Our target is a transcriptional regulator from Burkholderiales, or possibly one domain of it.

Here is its sequence: MSAMSNTPHPIDRAAALLGGRAAMAQRLGVTPAALGNWKVRGVPIEHCPAIERLTDRAVNRPALRPDDWQQIWPELAASQPTGAGQEVANA

The site spans helices and loops, mixing nonpolar side chains, charged groups and exposed backbone.

We start from this 88-residue minibinder: SKAEKVRSYIIRVSKAYHRAADALDDPNVSIEEIEEIIRELKELAEEYERYVKEGIIDPENFPGPGTERKAKESLKELEELLKKKKSQ

Co-folded model of the target and the binder:
């Protein structure tokens, strides 16, 4: 079943899993304001593997960059997601 | 390869877009920084058109037309900001 139409932004989902926006920002080494900006401007490519790892793949790279993850991580696109969140070690 | 060129392009345009967004939100951004970002965004726009012509990017199957559109909108906003700063 696809995600509900009211699914929160993946940044908000990750923040909830990590104990809040401030806690997530601290883990990533960024400001909480940066996380807000990412919701509007897109998640920077270099932070996607870390968010995926920190959330134990609950918020994965395809969710963080739905429009272009296949071009960014072609090796991830080559594997069928049966155990969603298999990580490529190039973060 | 074509896939590597597309990947490299996506990474560069995403980085330029975030740099542009930061500049637009920074009241102290310098004219030099704005000009540098404008130059980079223009180069990326020309590269996109070249890649389409060469068959490296298929615009109907390029998942970033939204991302590329946002970069072009940022270019327009930066050019307006630059004009304003230079006229003061």

Its first helix makes most of the contacts, running from the target's Q71 and I72, past I45 and R65, to R41. Every structure and outcome we discuss is computed, and none is measured. We compare each variant with the baseline, the best design so far.

## Variant 1: I10M

We begin in the first helix, where the binder's I10 rests against the target's Q71 and I72. With methionine here, predicted binding is improved, and I10M enters the baseline.

M10 keeps both partners and also reaches the target's D68. The binder's F62 now meets Q71, although P63 loses its contacts and R7 stops leaning on I72. A longer, unbranched side chain probably fits this surface better.

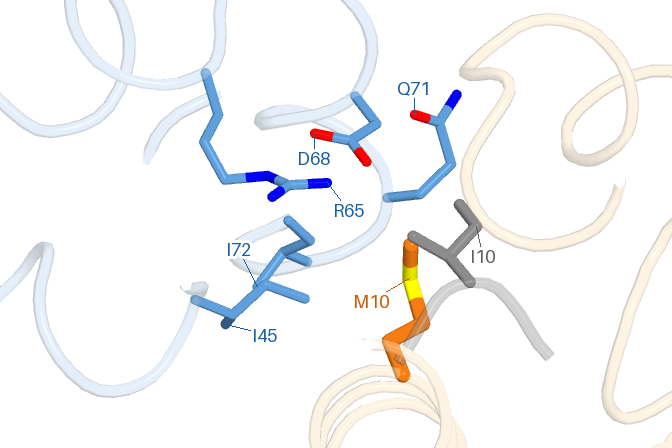
I10M, with the old side chain in gray, the new one in orange, and the target's I45, R65, D68, Q71 and I72 in blue. The close-ups each come from a single predicted structure, whose polar contacts are dashed; the discussion ignores those that don't recur across predictions.

## Variant 2: N61Y

The binder's N61 sits in a loop, its backbone hydrogen-bonded to the target's Q71. Substituting tyrosine brings a large predicted loss. The backbone bond survives, so the contacts don't explain this result.

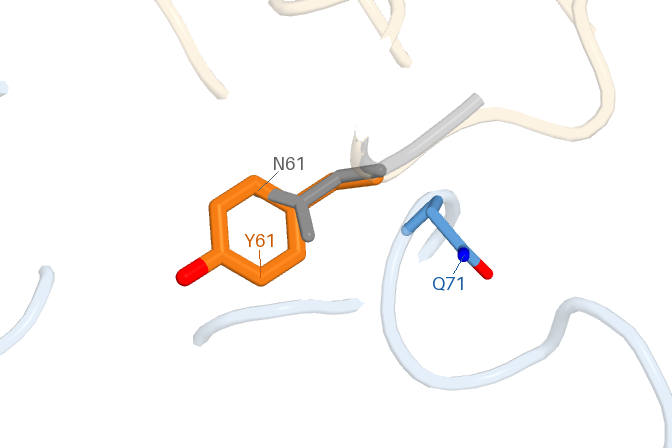
N61Y beside the target's Q71.

## Variant 3: A21I

Back in the first helix, A21 lies against the target's R41, and it becomes isoleucine. This variant is predicted to bind much more weakly.

I21 still touches R41, but the binder's Y17 no longer does. M10 trades the target's D68 and Q71 for I45, while I11 and S14 pick up the target's E46. The extra bulk seems to shift the whole helix.

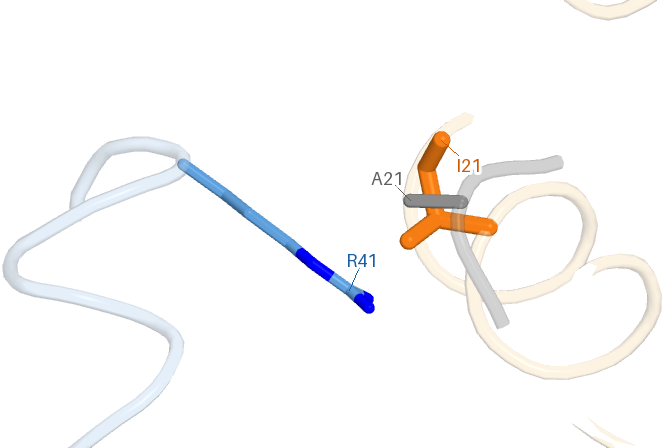
A21I beside the target's R41.

## Variant 4: K70Y

From the binder's third helix, K70 hydrogen-bonds to the backbone of the target's R41. With tyrosine in its place, the predicted effect is strongly negative. The binder can no longer be placed with confidence; perhaps a rigid ring cannot fit where the flexible lysine reaches.

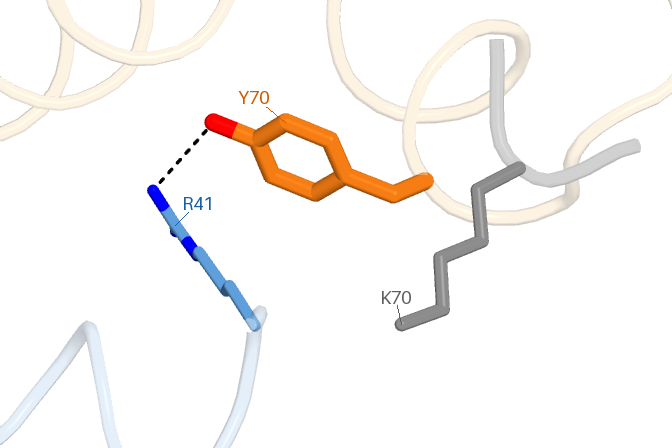
K70Y with the target's R41.

## Variant 5: M10D

Now aspartate replaces the binder's M10, which touches the target's D68, Q71 and I72. Predicted binding is sharply reduced, and no reliable arrangement of the complex emerges. Aspartate removes nonpolar surface and puts a negative charge near D68, and either could be responsible.

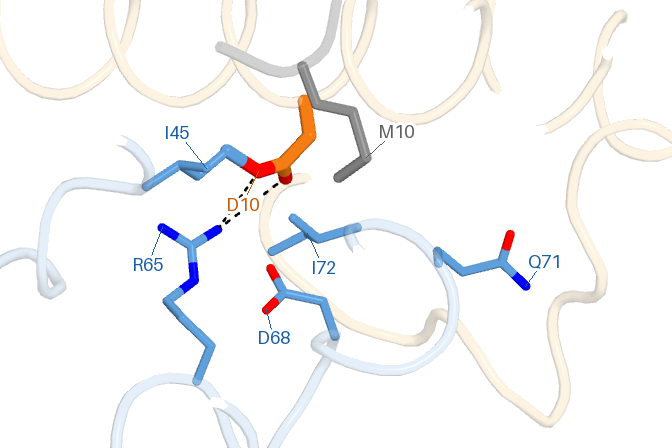
M10D with the target's I45, R65, D68, Q71 and I72.

## Variant 6: F62M

The binder's loop residue F62 leans against the target's Q71. Changing it to methionine is predicted to diminish binding. M62 only grazes Q71, and M10 loses touch with the target's D68 and Q71, suggesting that the ring helps hold this end of the interface together.

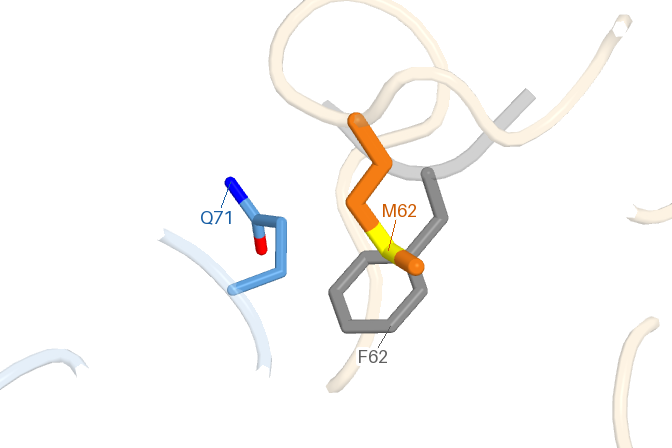
F62M beside the target's Q71.

## Variant 7: I11E

In the first helix, I11 makes a nonpolar contact with the target's I45. What happens with glutamate? We see a large predicted loss, with no trustworthy pose to inspect. Covering I45 with a charged group probably costs too much, since the charge must give up water.

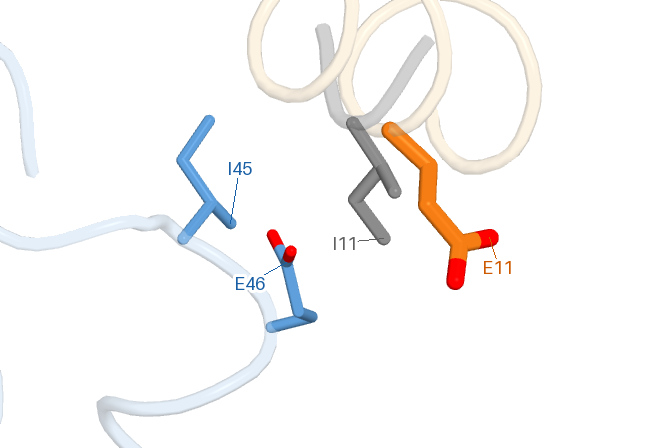
I11E laid onto the earlier design's pose, with the target's I45 and E46.

## Variant 8: Y17L

Further along that helix, Y17 lies against the target's R41. With leucine here, the design is predicted to bind more weakly. L17 finds no lasting partner, and the binder's T67 loses a hydrogen bond to the target's R65. An aromatic ring likely suits arginine's flat, charged end better than leucine does.

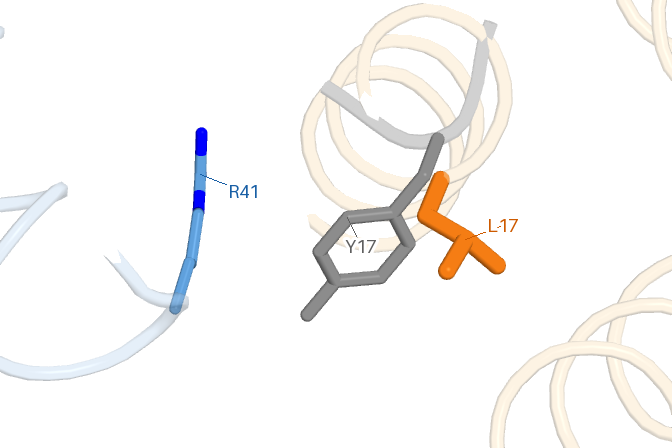
Y17L with the target's R41.

## Variant 9: H18E

Next door, the binder's H18 nestles against the target's R41 and P44, and it becomes glutamate. This mutation is predicted to diminish binding greatly, leaving the binder's position uncertain. A nearby arginine is apparently not enough to make an acid welcome; the ring's shape may matter more.

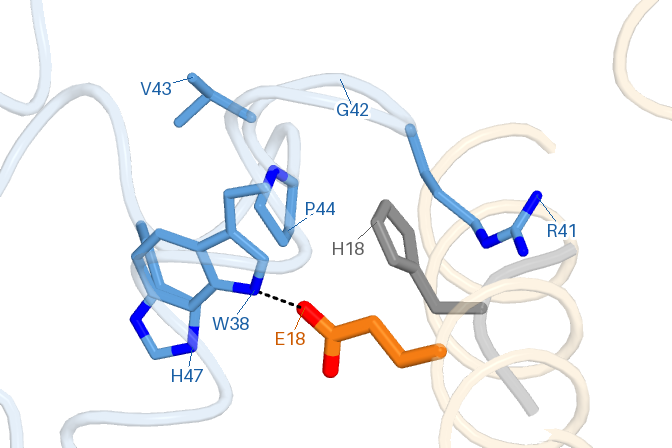
H18E with target residues including W38, R41, G42 and P44.

## Variant 10: Y17Q

We return to Y17 and its contact with the target's R41, this time with glutamine. The predicted loss is large, and the complex has no dependable geometry. Both replacements remove the ring, and glutamine may fare worse than leucine because it also offers less nonpolar surface.

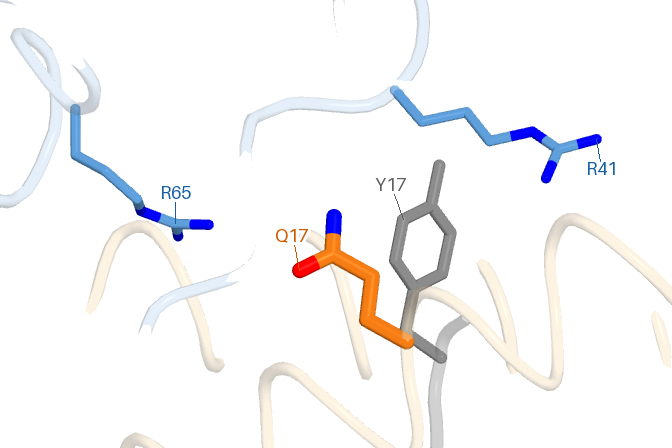
Y17Q with the target's R41 and R65.

## Variant 11: S14D

Midway along the first helix, S14 touches the target's I45. Aspartate here is predicted to boost binding, so the baseline becomes I10M+S14D.

D14 keeps that contact, hydrogen-bonds to the backbone of I45, and forms a salt bridge with the target's R65. The binder's K15 also pairs with the target's E46, while R7 and F62 lose contact with the target's W73 and Q71, respectively. The likely advantage is that a short carboxylate can serve both a backbone NH and an arginine.

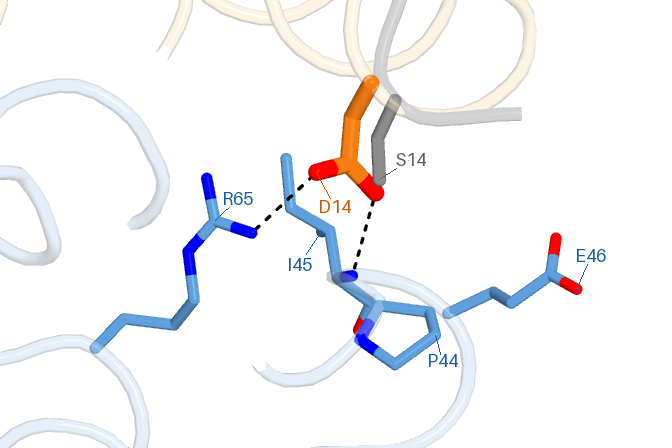
S14D with the target's P44, I45, E46 and R65.

## Variant 12: V6N

Early in the first helix, V6 only brushes the target's Q71. With asparagine, the predicted effect is negative. N6 makes no stable contact, and the binder's K70 loses its bond to the target's R41. Asparagine is a poor helix former, so the cause may be indirect.

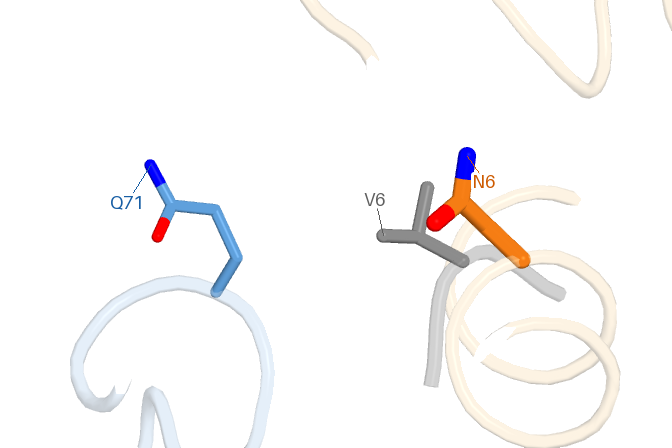
V6N with the target's Q71.

## Variant 13: K70E

Here glutamate reverses the charge of the binder's K70, which bonds to the backbone of the target's R41. Predicted binding is reduced.

E70 has no persistent partner on the target, and Y17 leaves R41, although H18 gains a hydrogen bond to the backbone of the target's G42. Glutamate cannot donate a hydrogen bond to a carbonyl. Together with the tyrosine result, this suggests a preference for a long, flexible, positive donor.

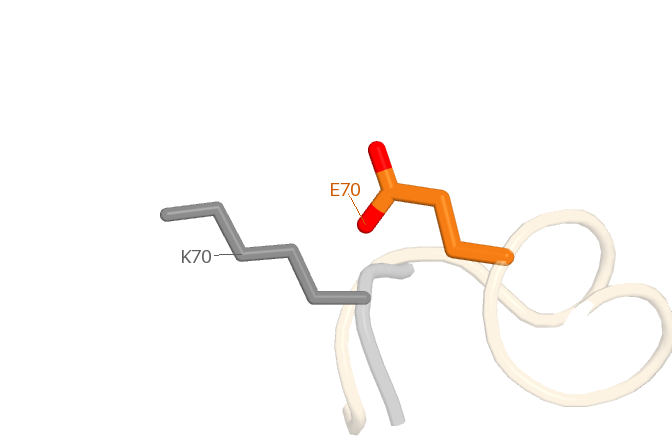
K70E, with the old binder laid onto the new pose.

## Variant 14: D14M

The binder's D14 engages the target's I45 and R65, and now it becomes methionine. The design is predicted to bind far more weakly, with no convincing placement on the target. Methionine cannot reproduce the carboxylate's polar interactions, and it may be too large for a spot that accommodates serine and aspartate.

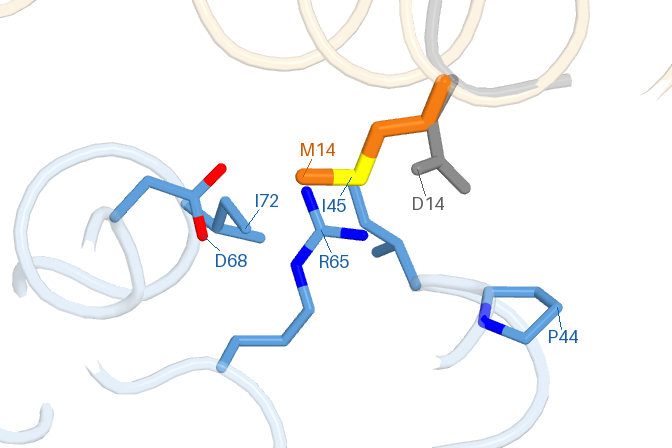
D14M laid onto the earlier design's pose, with the target's P44, I45, R65, D68 and I72.

## Variant 15: H18S

In the current baseline, H18 rests against the target's P44. Shrinking it to serine gives a large predicted loss. S18 makes no consistent contact, and the binder's Y17 and K70 both let go of the target's R41. As with glutamate, we can infer that the histidine ring helps seat the binder here.

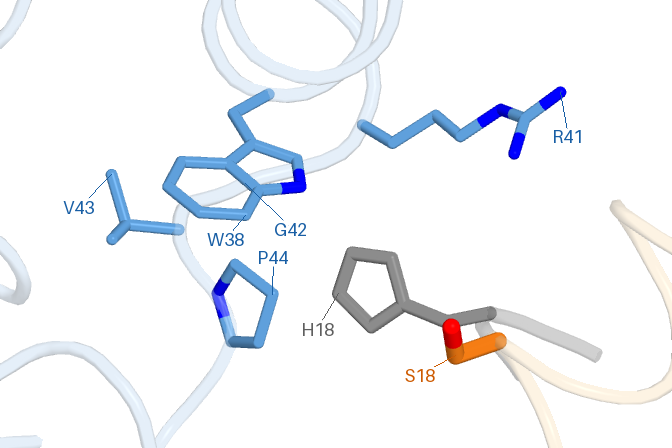
H18S with the target's W38, R41, G42, V43 and P44.

## Variant 16: Y9R

Y9, in the first helix, has no sustained contact with the target, and it becomes arginine. The result is a predicted gain, and we keep Y9R.

R9 doesn't hold on to the target either. Nearby, the binder's R7 gains contact with the target's P74, while M10 loses I72. The helix may settle differently, but the contacts give no clear explanation.

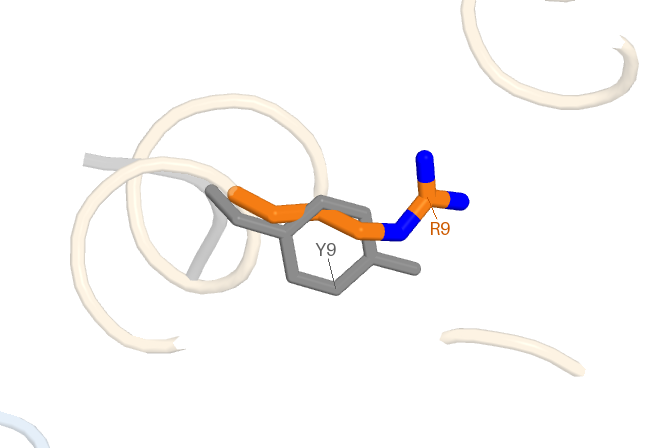
Y9R in close-up.

## What the target wants

The best design overall is I10M+S14D+Y9R. It is predicted to bind much more tightly than the starting design, and its interface is modelled with confidence.

Here is its sequence: SKAEKVRSRMIRVDKAYHRAADALDDPNVSIEEIEEIIRELKELAEEYERYVKEGIIDPENFPGPGTERKAKESLKELEELLKKKKSQ

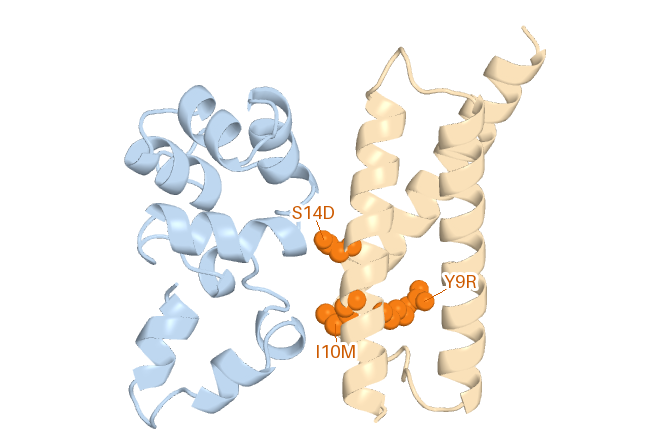
The final complex, with the target in pale blue, the binder in pale orange, and the side chains changed by I10M+S14D+Y9R as orange spheres.

The predictions favor an interface carried by the binder's first helix. At its center, they favor a short acid, D14, facing the target's R65 and the backbone of I45. Beside it belong nonpolar side chains: M10 against the target's D68 and Q71, and I11 against I45. The binder's R7 meets I72 and P74, though no variant tests it, and R9 seems to help indirectly.

Around the target's R41 and P44, the predictions favor the binder's rings at Y17 and H18, a small residue at 21, and lysine at 70. The binder's D22 and D25, also untested, form salt bridges with R41.

They disfavor acids at binder positions 10, 11, 18 and 70, extra bulk at 14 or 21, and removing the rings at 17, 18 or 62. Even the edges call for care, since V6N and N61Y both bring predicted losses at positions whose side chains do little visible work on the target.